Designing a nanobody against a Burkholderiales translational machinery protein

Target, a translational machinery protein from Burkholderiales: MSTYHAVVWMDQKEAHVMHFDAESMQAERVKSRSHHQRAAGQLQKDTHHAGMTEKEAAEYFGAIAQALEGSQEVLVLGPARMHEEFKEWTAKHLPAAAKTIVGSEKADHPTDGQVVALARRYFHKFDNMAGKAGGR

Starting nanobody, numbered sequentially along the chain: QVQLQESGGGLVQAGGSLRLSCAASGYTSSIFLMGWYRQAPGKEREFVAAIWLDILETYADSVKGRFTISRDNAKNTVYLQMNSLKPEDTAVYYCAAELEDEEGYDYWGQGTQVTVSS

In silico complex, binder last:
Amino acid sequence: MSTYHAVVWMDQKEAHVMHFDAESMQAERVKSRSHHQRAAGQLQKDTHHAGMTEKEAAEYFGAIAQALEGSQEVLVLGPARMHEEFKEWTAKHLPAAAKTIVGSEKADHPTDGQVVALARRYFHKFDNMAGKAGGR
Amino acid sequence: QVQLQESGGGLVQAGGSLRLSCAASGYTSSIFLMGWYRQAPGKEREFVAAIWLDILETYADSVKGRFTISRDNAKNTVYLQMNSLKPEDTAVYYCAAELEDEEGYDYWGQGTQVTVSS
């Protein structure tokens, strides 16, 4: 499910990956295994990425990057810092995918529909400033 | 038609703060985004900050961490809190708005002068 543009809103629990064009949108959920599998109050001793082990981060962020594969321009959003952590991880581990990330911004708990509406206009302004038509 | 009125500009020492306001009126549909641009003498107008549907805040890299945009939904007024001001922030600051039903068309205010002395 790839399109030229995608947007993801994410926190520590899950990512809402949305591929869209002018007329349609498809949404996909990527869940963090560490958050969904830790039910007891057990403290993880080896946490390096927003409360996740390196392996857990690679699984979560890797799955998000996979879901975004094929998109040329990506906007990454979240309510805290997890979207920034994803951008940093991607720059280190998947530099080609990181080049598609054109913005990383704070956004507090929007609906999927609101996220896509904002992203459509965001990319329209971004593409105009960059002198590109973006394939729309 | 849509009118945007800026206020709050002035002279301030480097390291100081100012709060700009922009009140919108005369619109016939919902405002999709409101924000601020600035133009220094001899330079092109550049983006500063915007708030989109009260959900997304975007900032130019040069002001991230120093400026904060906010909106009073009851009055359709946006504020730009400018902290840690630098002489490079000296410019005329313009409020802009884009309506939900007029994508790609921006309405502009008259501008307010901000001068940061060293």

All structures and binding outcomes here are computed, and none has been tested experimentally.

What happens when the starting nanobody, the first template, receives F32Q+W52K+I55Y+E57D? Its F32, W52 and I55 all rest against target L118, with W52 also reaching R121, Y122 and K125, while E57 only grazes the target. The variant scores far below the template and has no reliably modeled position. Replacing two aromatic rings with polar groups may strip away nonpolar contact, and K52 would bring positive charge toward an already basic helix.

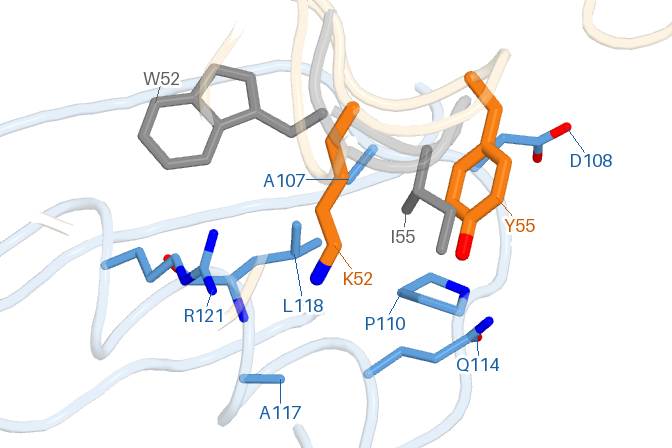
Nanobody I55Y+W52K is overlaid on the template's pose near target P110, L118 and R121, with old side chains gray, new ones orange and target residues blue. Here and below, any dashes link polar atoms that lie close in one sampled model; only those that persist from model to model count as bonds in the text.

How does G104D+D106K in CDR3 fare? G104 has no steady contact, and D106 forms a salt bridge with target K125. The pair is predicted to bind better and becomes the template. D104 hydrogen-bonds to target H124, which E103 now also touches, and in CDR2 the backbones of I55 and E57 bond to those of target D108 and K106. These gains seem to outweigh the lost salt bridge, weaker L33 contact and the new lysine's proximity to target K125.

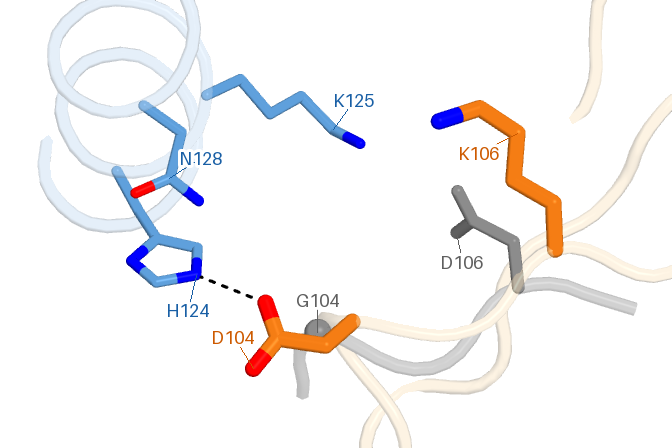
Nanobody D106K+G104D is shown with target H124, K125 and N128.

What about L56I+E98V? L56 lies against target E105 and L118, and E98 forms salt bridges with target R121 and K125. The combination is predicted to be highly damaging, leaving the binding arrangement uncertain. Valine cannot pair with either positive charge, a likely cost, though isoleucine's branching could also fit poorly at 56.

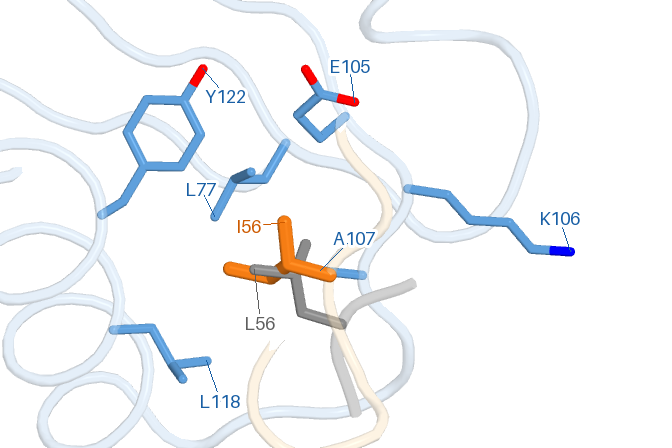
Nanobody L56I is shown near target L77, E105 and L118.

What follows from I55T+E102H? I55 contacts target P110, Q114 and L118 and bonds to D108 through its backbone, whereas E102 just brushes target R121. This variant falls far below the template, with no dependable model of the complex. Threonine may be too polar for the surface around target P110 and L118, and removing an acid near R121 may also matter.

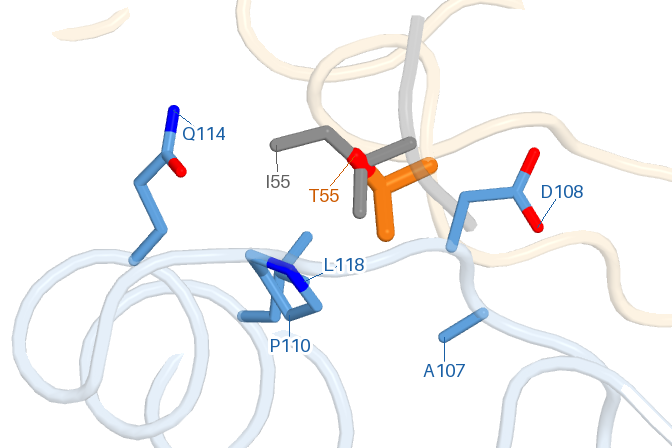
Nanobody I55T is shown with target D108, P110, Q114 and L118.

How does the template respond to W52Q+I55H? W52 spans target L118, R121, Y122 and K125, and I55 covers the neighboring patch at P110 and Q114. Predicted binding is much worse, and the nanobody cannot be placed with confidence. Glutamine lacks tryptophan's broad face and histidine is more polar than isoleucine, so both plausibly weaken the hydrophobic center.

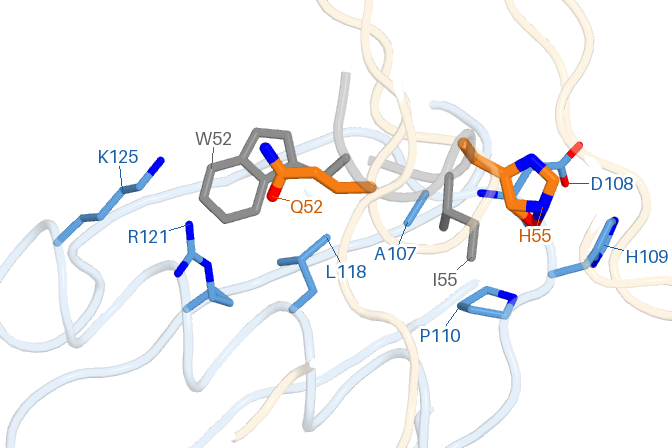
Nanobody I55H+W52Q is shown near target P110, L118, R121 and K125.

What do S29D+L33I do in CDR1? S29 makes no lasting contact, and L33 only skims target K125. Together they are predicted to be advantageous, and both are carried forward. I33 now sits against target K125, perhaps because its branching suits the lysine's hydrocarbon stem. D29 makes no steady contact either, though an indirect contribution remains possible.

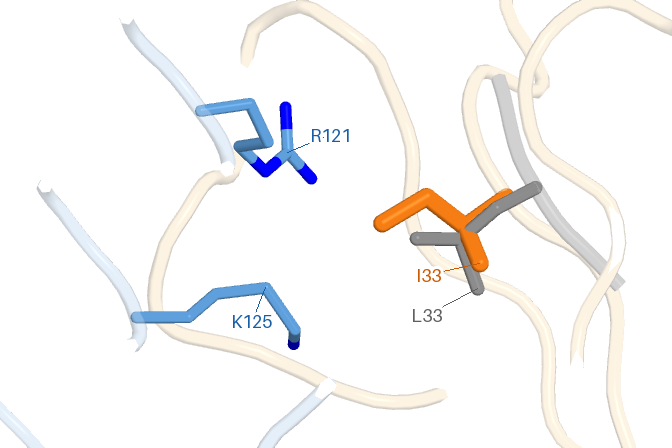
Nanobody L33I is shown beside target R121 and K125.

Where does F32Y+L53G+L56F+E103D lead? F32, L53 and L56 all contact target L118, and E103 lies along target R121 and H124. The result scores far below the template and yields no trustworthy complex. Glycine removes a side chain from the cluster around target L118, while the larger rings at 32 and 56 may crowd it, but this trial cannot separate those effects.

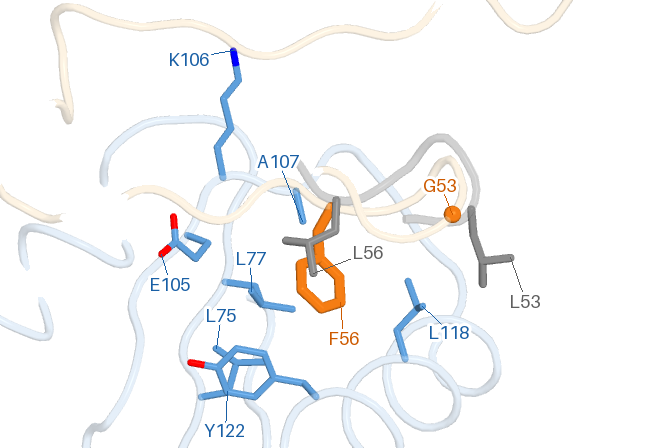
Nanobody L56F+L53G is shown near target L77, E105, L118 and Y122.

And F32T+L56Y+E57W+E98P? F32 and L56 lean on target L118, E57 makes only glancing contact with target E105 and K106 in this template, and E98 pairs with target R121 and K125. The set is predicted to be severely damaging, with no clear binding position. Proline removes the salt-bridging acid and may distort CDR3, while threonine offers less surface than phenylalanine. The added bulk in CDR2 could be a further burden.

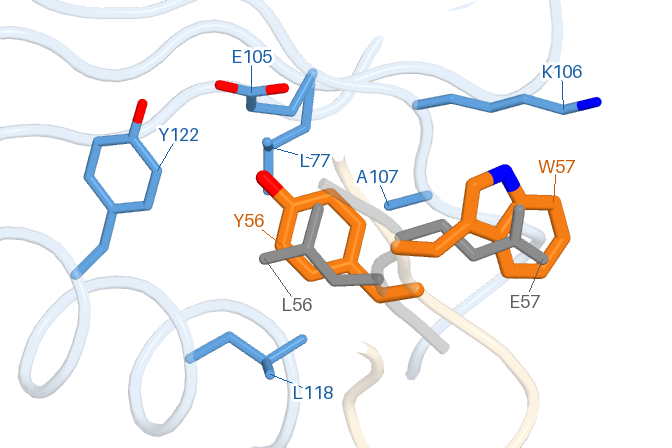
Nanobody L56Y+E57W is overlaid on the template's pose near target E105, K106 and L118.

What is the effect of M34L+D54G+I55V+E100K? M34 and D54 have no steady target contact. I55 now rests on target A107, P110, Q114 and L118, and E100 bonds to target R121 through its backbone. This variant scores above the template and replaces it. V55 has less side-chain contact but regains the backbone bond to target D108, and K100 keeps its bond to R121, which needs no particular side chain. A smaller nonpolar residue beside a flexible glycine may let CDR2 settle against the target backbone, though no single mutation can be credited.

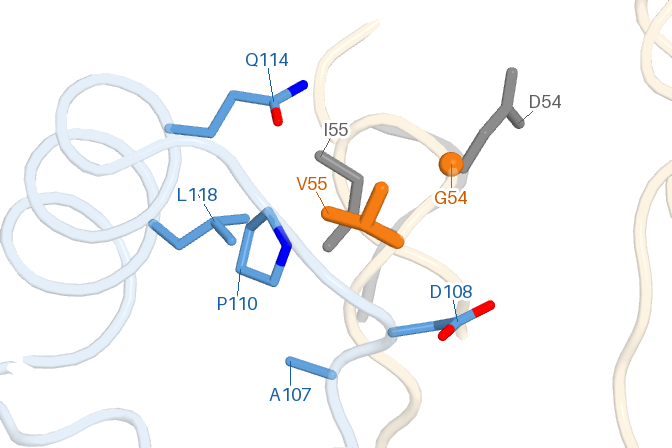
Nanobody I55V+D54G is shown near target A107, D108, P110 and L118.

How does T58I+E98D compare? T58 contacts target E105, and E98 still bridges target R121 and K125. The pair is predicted to bind far worse, and its placement is unresolved. Aspartate keeps the charge but is one carbon shorter, so it may not reach both partners. Isoleucine also puts a larger, nonpolar group beside the target's acidic E105.

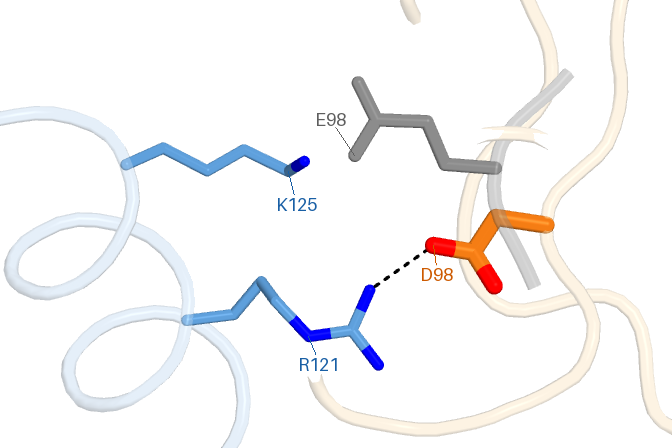
Nanobody E98D is shown with target R121 and K125.

What comes of L99M+E103T? The backbone of L99 bonds to target R121, and E103 touches target R121 and H124. The mutations are predicted to be tolerated, scoring about level with the template, which stays in place. M99 preserves the backbone bond, and T103 keeps contact with target R121 but not H124. This suggests that neither the acid at 103 nor its contact with the histidine is essential.

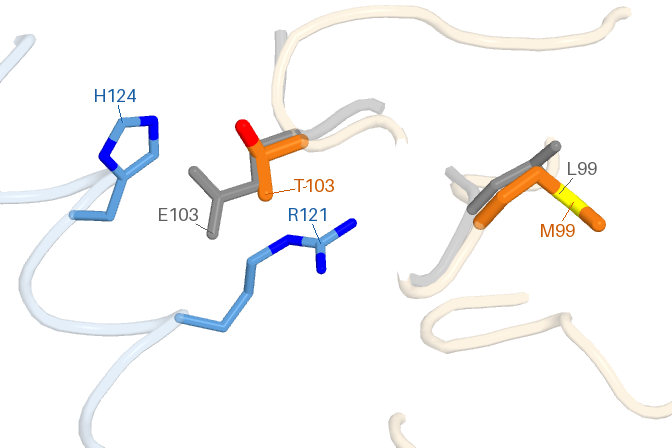
Nanobody E103T+L99M is shown beside target R121 and H124.

What if the template takes I33E+V55D+E102R+D104E? I33 rests on target K125, V55 bonds to the backbone of target D108, E102 grazes target R121, and D104 hydrogen-bonds to target H124 and N128. The variant scores far below the template, without a credible binding arrangement. Repulsion is one possible cause, since D55 would approach target D108 and R102 would approach target R121. The changes at 33 and 104 may also disturb existing contacts.

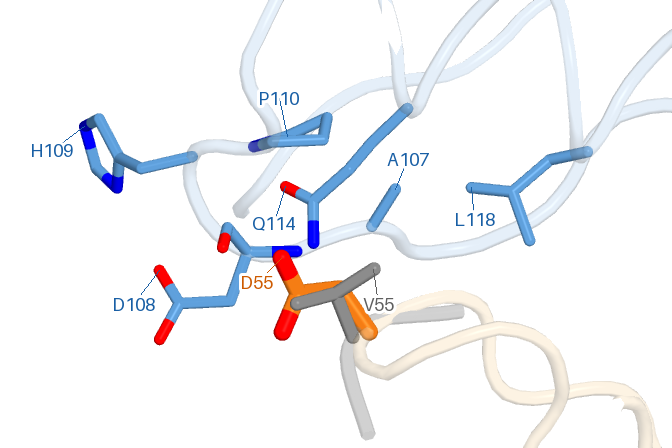
Nanobody V55D is overlaid on the template's pose near target D108, P110 and L118.

How do L53I+L99F perform? L53 sits against target L118, and L99 contributes its backbone bond to target R121. Predicted binding is worse than the template's. Yet F99 keeps that bond, I53 reaches target Q114 as well as L118, and V55 gains contact with target A107 and P110. The contacts do not explain the decline.

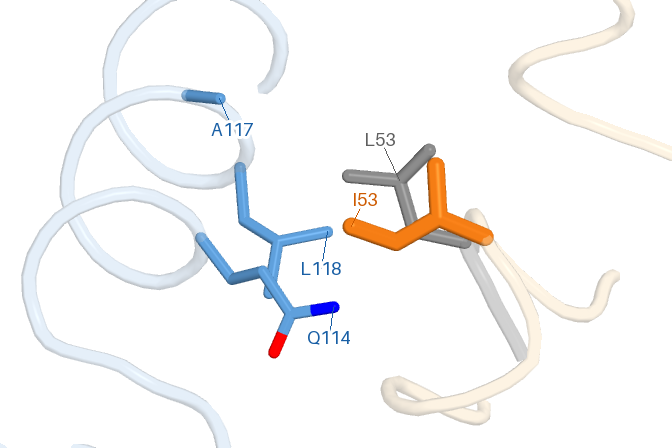
Nanobody L53I is shown with target Q114, A117 and L118.

What does E57Y+E98L bring? E57 shares a backbone hydrogen bond with target K106, and E98 holds its two salt bridges. The combination is predicted to be strongly damaging. Y57 keeps the backbone bond, lies against target K106 and adds a hydrogen bond to target D108, but L98 merely rests against target R121. CDR3 also trades contacts: L99 and D104 lose their bonds to target R121 and H124, while E102 and E103 form bonds to those residues. Losing the salt bridges is the likelier cause, as every variant that replaces E98 scores far lower, although each also carries other mutations.

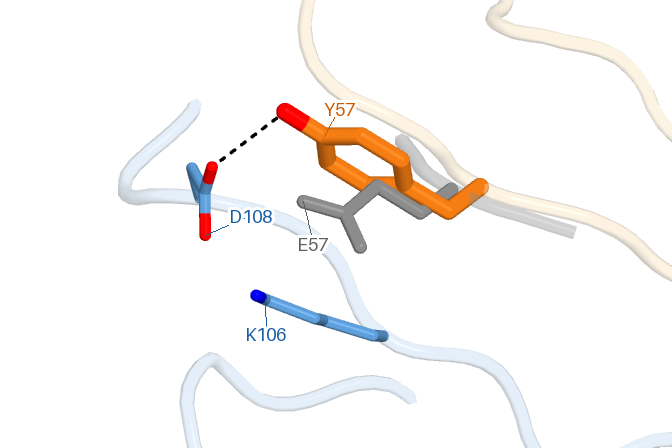
Nanobody E57Y is shown beside target K106 and D108.

What happens with E57Q+T58P? E57 pairs with the backbone of target K106, and T58 lies against target E105. This variant scores far below the template. Both new residues make only faint contact, and the backbone bonds from 57 to target K106 and from V55 to target D108 disappear. Proline restricts backbone shape and lacks an amide hydrogen, so it probably disrupts this strand-like pairing, though Q57 may contribute.

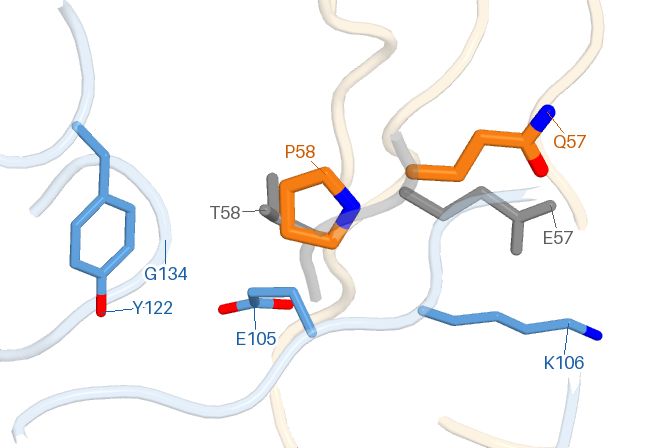
Nanobody E57Q+T58P is shown near target E105, K106 and Y122.

The best design carries S29D+L33I+M34L+D54G+I55V+E100K+G104D+D106K. It has a confidently modeled interface and is predicted to bind far better than the starting nanobody.

Its sequence is: QVQLQESGGGLVQAGGSLRLSCAASGYTDSIFILGWYRQAPGKEREFVAAIWLGVLETYADSVKGRFTISRDNAKNTVYLQMNSLKPEDTAVYYCAAELKDEEDYKYWGQGTQVTVSS

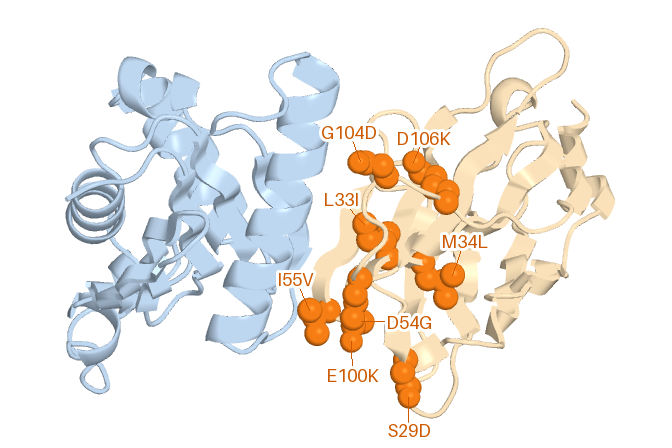
The final complex shows the target in pale blue and the nanobody in pale orange, with side chains that differ from the start as orange spheres.

The predictions favor a binder that covers target L118 and its helical neighbors with aromatic F32 and W52 and aliphatic L53 and L56. They favor glutamate at 98, long enough to pair with both target R121 and K125, supported by I33 against K125 and D104 bonding to target H124 and N128. In CDR2, they favor a compact nonpolar residue at 55 and a backbone at 55 and 57 that can pair with target D108 and K106, with T58 resting on target E105. Positions 99 and 100 bond to target R121 through the backbone and, like 103, accept some side-chain variation, while the salt bridge from 106 appears dispensable.

Because every trial combines mutations, the cautions for individual positions are inferences. The predictions argue against polar replacements for W52, polar or bulky residues at 55, shortening or neutralizing E98, proline at 58, and wholesale resizing of the side chains around target L118.